User: The target is a UspA domain protein from Ignicoccus, and the binder is a 94-residue minibinder.
Target sequence: MKKALVAVDGSEYSKYAVEYVSDLLNKDSWEVVVLHVIPSMEEFGIESVAPPSLVAQLLEELKENAKKIVEESAKVFQDKGFKVSTLIKEGHVGKTIVETAKELDADLIALGTRGLSGIKAIILGSVARYVANHAHCPVLVVRKKGA
Starting binder sequence: MKSMSEILKKKMKEVEKLMEEEEDDDKYNFLFLVKIRIMLLEKLAEIRDKAGGKSKKIEKEIKEILKSLKKFFEKKGYDYEELDFFLDQLLNMF

This is the structural model for those sequences.
């Protein structure tokens, strides 16, 4: 049984990637782990402008939203008969995806992207680039056709 | 008439619509930074409102977040005039 790590953020791009992967993979040969990474508040400089109790409340809201994101994505795979589980982690998004894939001994990492042009890197769009450069296994970057 | 919290909730929905439409990854990331700070401002506004509408400590925290956002706008130079104007209006309230 091969293992696919599917990274999601709740955007239309990750939803498209979930559908694409669910059609591409064979449910009898693949199990799926759906991962959402909450970007660390340190990366956004939030701790320099807000007290710890407020940052904790914000993180609580992000965790509640993360549960909805992974459950919605996992349902797509569940409805198609895949063995599926969900994970929510906090950290640098690309790094956490790569590290989680190593911990799981994943055979594939899949994620959606906004159709980057040029060489620019950003936290959410640059995730695909980081993962492709550092992953231990094949990486499938799904781009939405003709939006 | 509208509370600061209600105004911030509306603005956050506007930012979310901009994010959904944004195809440039750098601009998307900038909008996400704006969204996160608006979420913080919304929570502070609710606390301020429950405390009777004035707290110098909470107002100082609001100012710090707004100043942080203005620095991001200056650094990136993106053309989000409505957001930039909105931040100026909020800063002038304090």
């Amino acid at each position: 049984m091969k293992k696919a790590l599917v990274a999601v953020d709740g955007s239309e791009y990750s939803k498209y990637a979930v559908e694409y992967v669910s059609d591409l993979l064979n449910k009898d040969s693949w199990e799926v782990v759906v991962l959402h990474v909450i970007p660390s508040m340190e990366e956004f400089g939030i701790e320099s402008v807000a007290p710890p109790s407020l940052v904790a409340q914000l993180l609580e809201e992000l965790k509640e939203n993360a549960k909805k994101i992974v459950e919605e994505s996992a349902k797509v795979f569940q409805d198609k008969g895949f063995k599926v589980s969900t994970l929510i982690k906090e950290g640098h998004v690309g790094k956490t995806i790569v590290e989680t894939a190593k911990e799981l001994d994943a055979d594939l990492i899949a994620l959606g992207t906004r159709g980057l042009s040029g060489i620019k890197a950003i936290i959410l769009g640059s995730v695909a680039r980081y993962v492709a450069n550092h992953a231990h296994c094949p990486v499938l970057v799904v781009r939405k056709k003709g939006a | 008439m509208k509370s600061m919290s209600e105004i911030l909730k509306k603005k956050m929905k506007e930012v979310e619509k901009l994010m959904e439409e944004e195809e440039d990854d750098d601009k998307y990331n900038f909008l996400f930074l704006v969204k996160i700070r608006i979420m913080l401002l919304e929570k502070l506004a609710e606390i301020r409102d429950k405390a009777g509408g004035k707290s110098k400590k909470i107002e100082k925290e609001i100012k710090e977040i707004l100043k942080s956002l203005k620095k991001f706008f200056e650094k990136k130079g993106y053309d989000y005039e409505e957001l930039d104007f909105f931040l100026d209006q909020l800063l002038n309230m304090f």
How does this starting design sit on the target?

Model: Mostly through its second helix. Near the start of that helix, binder D25 and Y28 lie against the target's G125 and R114. Further along, F32, L33, I36, M39, L40 and L44 cover a largely greasy surface formed by the target's P39, F44, I46, A50, L54 and L58. Among them, R37 hydrogen-bonds to the backbone of the target's F44, and K43 forms a salt bridge with its E61. The third helix adds E61 against the target's P51 and I65 against its V49. All structures and outcomes here are computed, not measured: the effect of each sequence change is inferred from how a structure prediction model rates the interface.

User: Take this as the incumbent. One mutant carries E22->D, L44->Y and I47->V. In the binder, E22 just grazes the target's R114, L44 packs against its L54, and I47 has no steady contact. What happens?

Model: The mutant is predicted to bind worse, so the incumbent stays. The model finds no placement it trusts, which leaves no new contacts to read. One possible reason is that tyrosine, bulkier and more polar than leucine, suits the spot beside the target's L54 less well, but the three replacements are not separated.

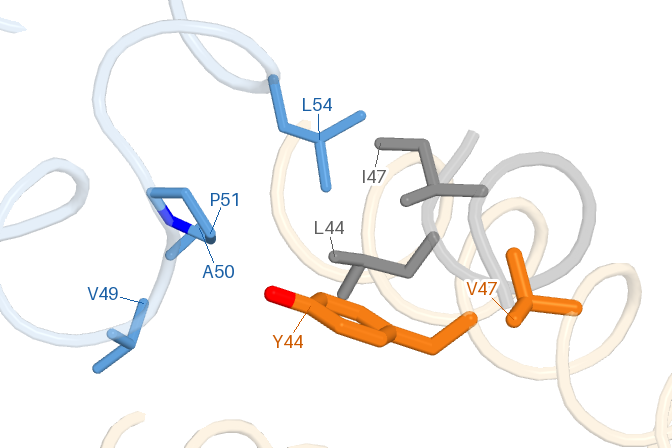
Binder replacements L44->Y and I47->V near the target's V49, A50, P51 and L54, with old side chains gray, new ones orange and target residues blue. In every panel, a dashed line is a polar contact in that particular model; the text goes by what most predictions agree on, which may be fewer bonds.

User: What about D25->I, Y28->F and K43->W together? D25 touches the target's G125, Y28 lies on its R114, and K43 packs on L54, L58 and E61 while pairing with E61's charge.

Model: The modelled interaction gets weaker, and the incumbent is kept. Again the binder has no reliable position. Tryptophan cannot replace lysine's salt bridge with the target's E61, which may contribute, though the other two replacements could matter as much.

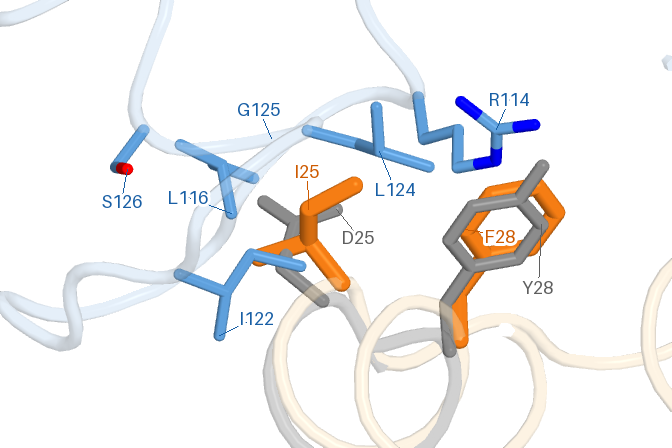
Binder replacements D25->I and Y28->F, laid onto the earlier design's pose, beside the target's R114, L116, I122, L124, G125 and S126.

User: Now L33->T, K43->V and E64->M. L33 rests on the target's F44, K43 is the same salt-bridging lysine, and E64 only brushes the target's V49.

Model: This mutant is also predicted to bind worse and is not carried forward. Its placement is too uncertain to give contacts. Valine is uncharged, so the pairing with the target's E61 is lost here too, a plausible but unisolated cause.

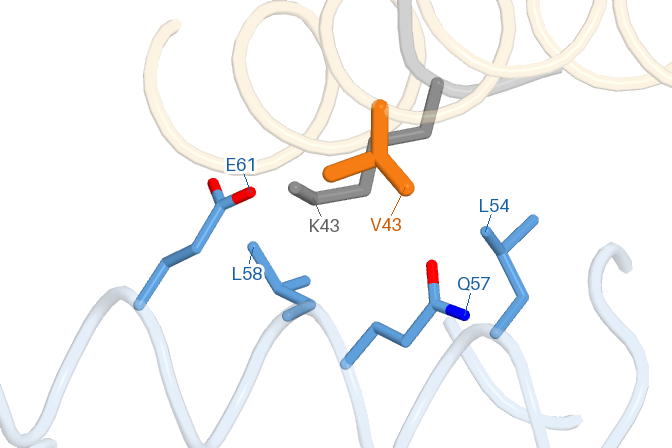
Binder replacement K43->V facing the target's L54, Q57, L58 and E61.

User: Next, I7->Q, Y28->R, N29->H and I36->A. I7 has no steady contact, Y28 lies on the target's R114, N29 barely meets its F44, and I36 packs on its I46.

Model: Here the modelled interaction gets stronger, and all four replacements enter the incumbent. The binder shifts on the surface. H29 now packs on the target's P39 and S40 and hydrogen-bonds to the backbone of S40, A36 rests on F44 and L58, and R28 only skims V127. Unchanged E20 gains contacts with the target's S11 and E12. Some packing by F32, L40 and I65 is lost. Histidine, both aromatic and polar, may help at 29, but the credit belongs to the group.

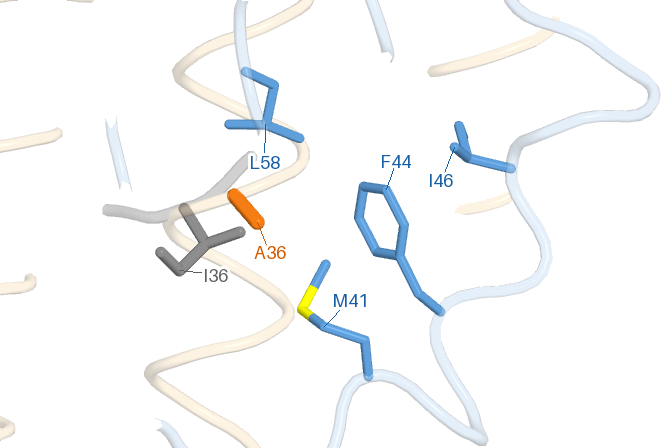
Binder replacement I36->A near the target's M41, F44, I46 and L58.

User: On that incumbent, consider F32->L, L33->H and E61->L. F32 now packs on the target's P39, M41 and L62, L33 on its M41, E43 and F44, and binder E61 on its P51.

Model: The prediction is far worse binding, and none of the three is kept. No dependable pose emerges. Leucine is greasy but lacks phenylalanine's aromatic ring, which could hurt at 32; the shared result cannot say how much each replacement costs.

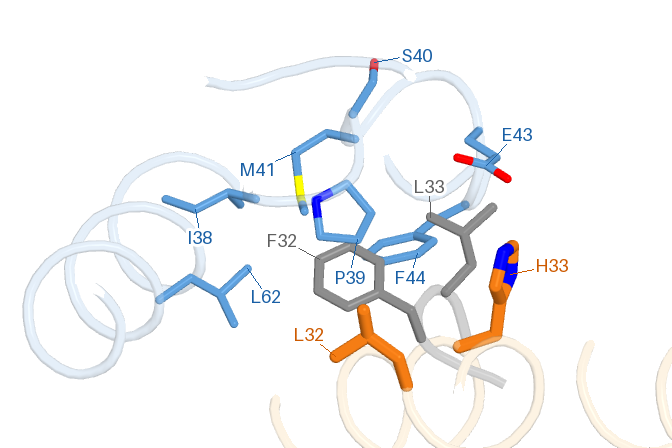
Binder replacements F32->L and L33->H around the target's I38, P39, S40, M41, E43, F44 and L62.

User: And S5->L, L33->G and E61->Q? S5 has no steady contact, while L33 and E61 touch the same target residues as before.

Model: This mutant is predicted to bind better and becomes the incumbent. Oddly, the direct contacts shrink: G33 just grazes the target's F44, and Q61 its P51. Elsewhere, the side chain of D25 now packs on the target's G125 and S126 and hydrogen-bonds to the backbone of S126, while H29 loses its hydrogen bond to S40. The stronger D25 contacts may help, but the contacts do not show which replacement matters.

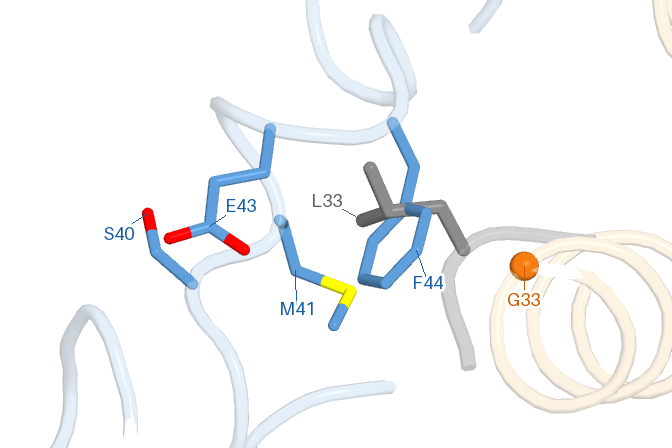
Binder replacement L33->G near the target's S40, M41, E43 and F44.

User: What do D25->N, R28->Y and F32->Y do to this incumbent? D25 packs on the target's G125 and S126 and hydrogen-bonds to S126 and to the backbones of S126 and V127. R28 lies on R114 despite their like charges, and F32 packs on P39, M41, F44 and L62.

Model: The modelled interaction gets far weaker, so the incumbent stands. N25 keeps only packing on the target's S126, Y28 has no steady contact, and Y32 loses L62. Asparagine lacks aspartate's negative charge, which may explain part of the drop, alongside the changes at 28 and 32.

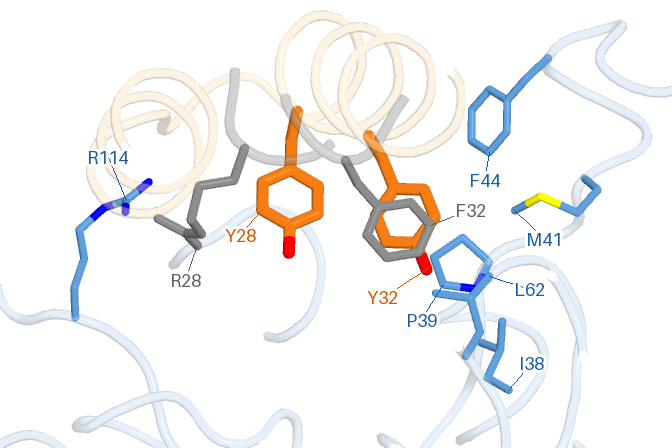
Binder replacements R28->Y and F32->Y near the target's I38, P39, M41, F44, L62 and R114.

User: Suppose D25->N and F32->Y come instead with M19->V and R37->Q. M19 grazes the target's R114, and R37 packs on its I46 and hydrogen-bonds to the backbone of F44.

Model: Binding is again predicted to be far worse, and nothing is carried forward. N25 merely skims the target's T113 and G125, Y32 drops M41, V19 touches nothing steadily, and Q37 keeps I46 but not the hydrogen bond. R28 gains a salt bridge with the target's D9, evidently not enough to compensate. Fewer polar contacts at 25 and 37 are a likely factor, though not an isolated one.

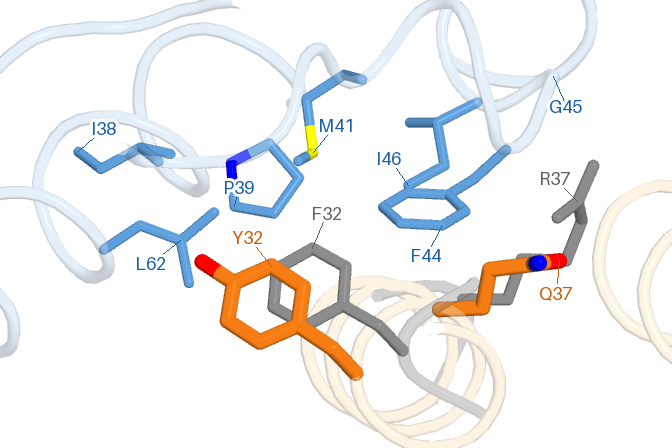
Binder replacements F32->Y and R37->Q near the target's I38, P39, M41, F44, G45, I46 and L62.

User: How does the incumbent take E20->K, R28->Q, F32->I and I65->F? E20 lightly touches the target's R114, R28 packs on that same arginine, F32 holds its four-residue patch, and I65 brushes V49.

Model: The mutant is predicted to bind far worse, leaving the incumbent unchanged. The model cannot place it convincingly. Lysine at 20 would put a positive charge near the target's R114, a possible penalty, but four replacements change at once.

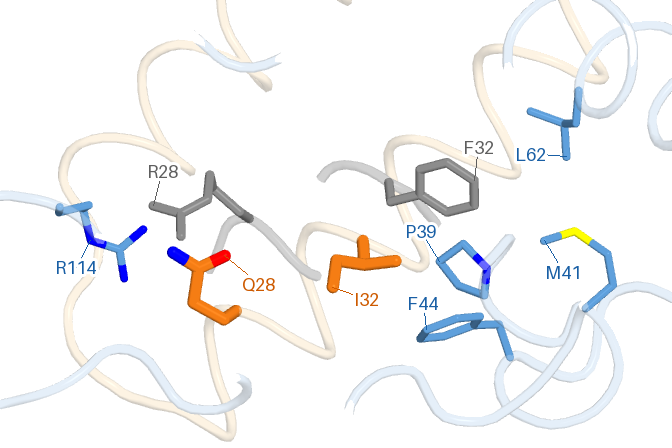
Binder replacements R28->Q and F32->I near the target's P39, M41, F44, L62 and R114.

User: Here is a single replacement, E59->D, on the third helix. E59 has no steady contact with the target.

Model: The modelled interaction is essentially unchanged, and the incumbent keeps E59. D59 makes no steady contact either. Both residues are acidic and sit away from the target, so a flat result is unsurprising.

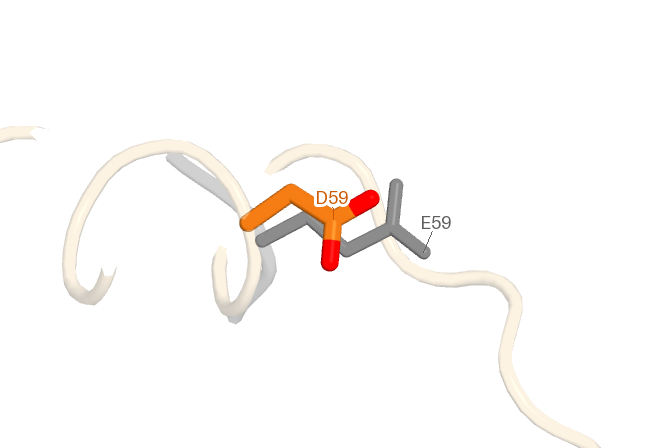
Binder replacement E59->D, with no target residue close enough to be drawn.

User: Then R37->Y alone. R37 hydrogen-bonds to the backbone of the target's F44 and packs on its I46.

Model: The mutant is predicted to bind better, and Y37 joins the incumbent. Tyrosine keeps the hydrogen bond and the I46 contact and adds packing on the target's F44, while D25 and F32 each lose one contact elsewhere. With nothing else changed, the gain belongs to this replacement; an aromatic ring that also carries a polar group plausibly suits this spot.

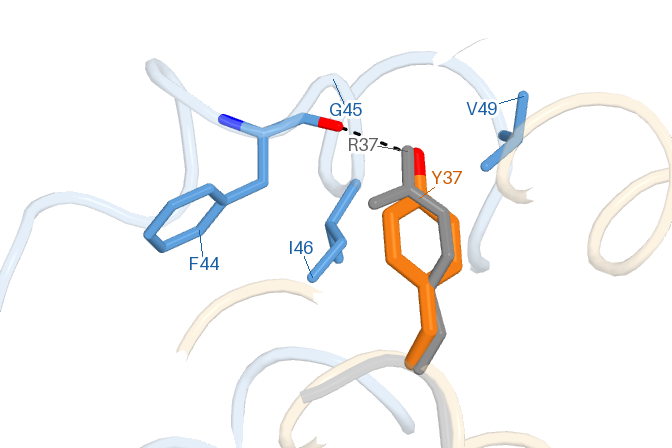
Binder replacement R37->Y near the target's F44, G45, I46 and V49.

User: What about E23->P, in the loop before the second helix? E23 hydrogen-bonds to the backbone of the target's S117.

Model: The prediction barely moves, so E23 stays in the incumbent. P23 gives up the hydrogen bond but packs on the target's L116, and the backbone of M19 gains a hydrogen bond to R114. These gains may offset the loss.

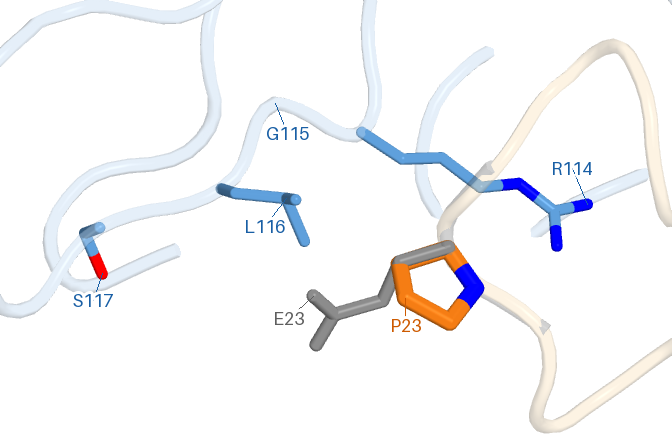
Binder replacement E23->P near the target's R114, G115, L116 and S117.

User: Now D26->K, Y37->Q, L40->V and L44->A. D26 hydrogen-bonds to the target's S126, Y37 holds F44 and I46, L40 packs on I46, A50, L54 and L58, and L44 on L54.

Model: The modelled interaction gets far weaker, and the incumbent is retained. K26 has no steady contact, Q37 keeps only the target's I46, V40 only L54 and L58, and A44 barely reaches L54. Smaller greasy side chains at 40 and 44 probably cover less of the surface, but the losses at 26 and 37 come with them.

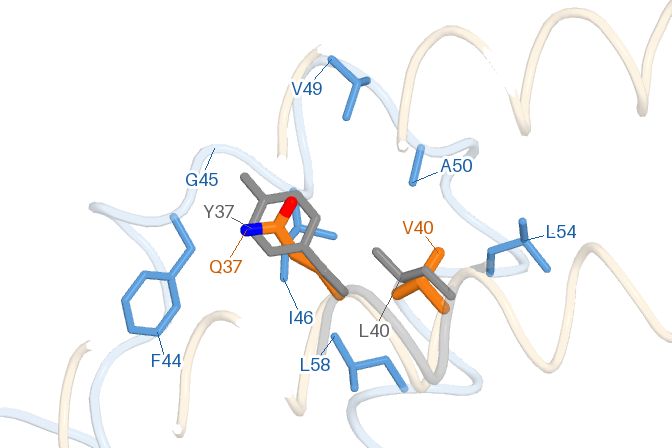
Binder replacements Y37->Q and L40->V near the target's F44, G45, I46, V49, A50, L54 and L58.

User: And S68->A by itself? S68, on the third helix, packs on the target's V49.

Model: It makes no real difference to predicted binding, and the incumbent keeps S68. A68 still packs on the target's V49. Both side chains are small, which fits the flat result.

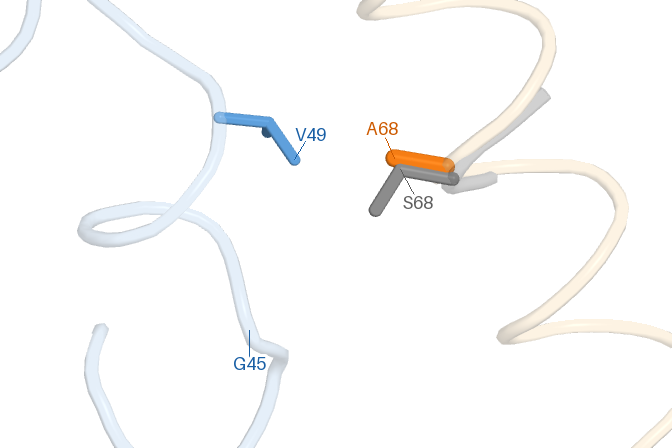
Binder replacement S68->A near the target's G45 and V49.

User: Consider D25->E, D26->E and L40->N. D25 packs on the target's G125 and hydrogen-bonds to the backbones of S126 and V127; D26 and L40 are as before.

Model: This mutant is predicted to bind far worse, so the incumbent remains. E25 packs on the target's S126 without the hydrogen bonds, E26 just grazes S126, and N40 keeps only I46. Glutamate has aspartate's charge but is longer, so length may matter here, as may a polar residue at greasy position 40.

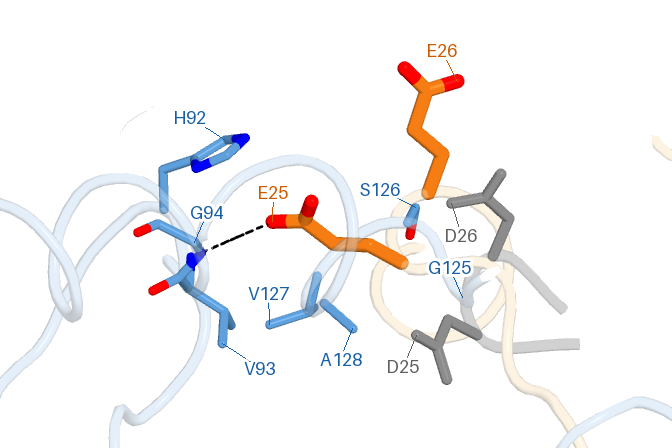
Binder replacements D25->E and D26->E near the target's H92, V93, G94, G125, S126, V127 and A128.

User: Which design is best overall, then, and what does it teach?

Model: It is the incumbent that gained R37->Y, on top of I7->Q, Y28->R, N29->H, I36->A, S5->L, L33->G and E61->Q. It is predicted to bind far better than the starting design.
Final binder sequence: MKSMLEQLKKKMKEVEKLMEEEEDDDKRHFLFGVKAYIMLLEKLAEIRDKAGGKSKKIEKQIKEILKSLKKFFEKKGYDYEELDFFLDQLLNMF

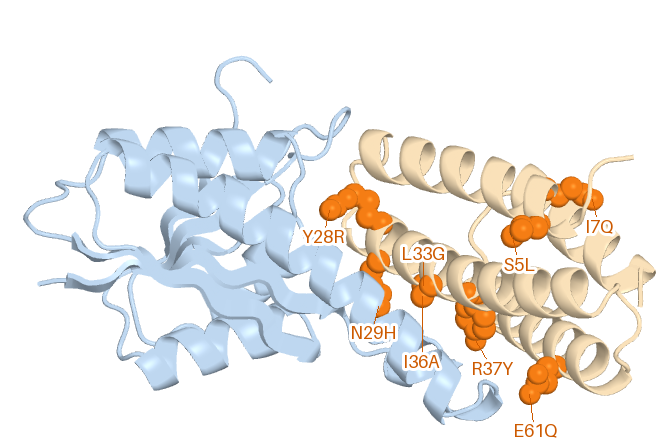
The whole final complex, with the target pale blue, the binder pale orange and the side chains that differ from the start shown as orange spheres.

User: So what does this target want from a binder?

Model: The predictions favor a second helix with a polar beginning and a greasy, partly aromatic face. At 25, they favor aspartate, hydrogen-bonding around the target's S126 and V127; mutants with asparagine, glutamate or isoleucine there all do worse, always alongside other replacements. D26 also hydrogen-bonds to S126, and lysine and glutamate there appear only in losing groups.

Phenylalanine at 32 suits the patch around the target's P39, F44 and L62. Leucine, isoleucine and tyrosine all appear in far weaker mutants, though never alone. Tyrosine at 37 is the clearest lesson, because it is tested alone: it packs on F44 and I46 and keeps a hydrogen bond.

Leucines at 40 and 44 fit the greasy ground around L54, and a lysine at 43 can pair with the target's E61. Replacements at these positions accompany losses, so keeping them is the cautious choice. R28, H29, A36 and G33 arrive in winning groups, so their separate value is unknown. More contact is not always better, as G33 shows.

What to avoid, on these predictions, is giving up D25's hydrogen bonds, trimming the greasy residues at 40 and 44, or removing the charge at 43. E59->D, S68->A and E23->P change little, so those positions look more tolerant of these particular replacements. Whether any of these designs really binds remains unknown.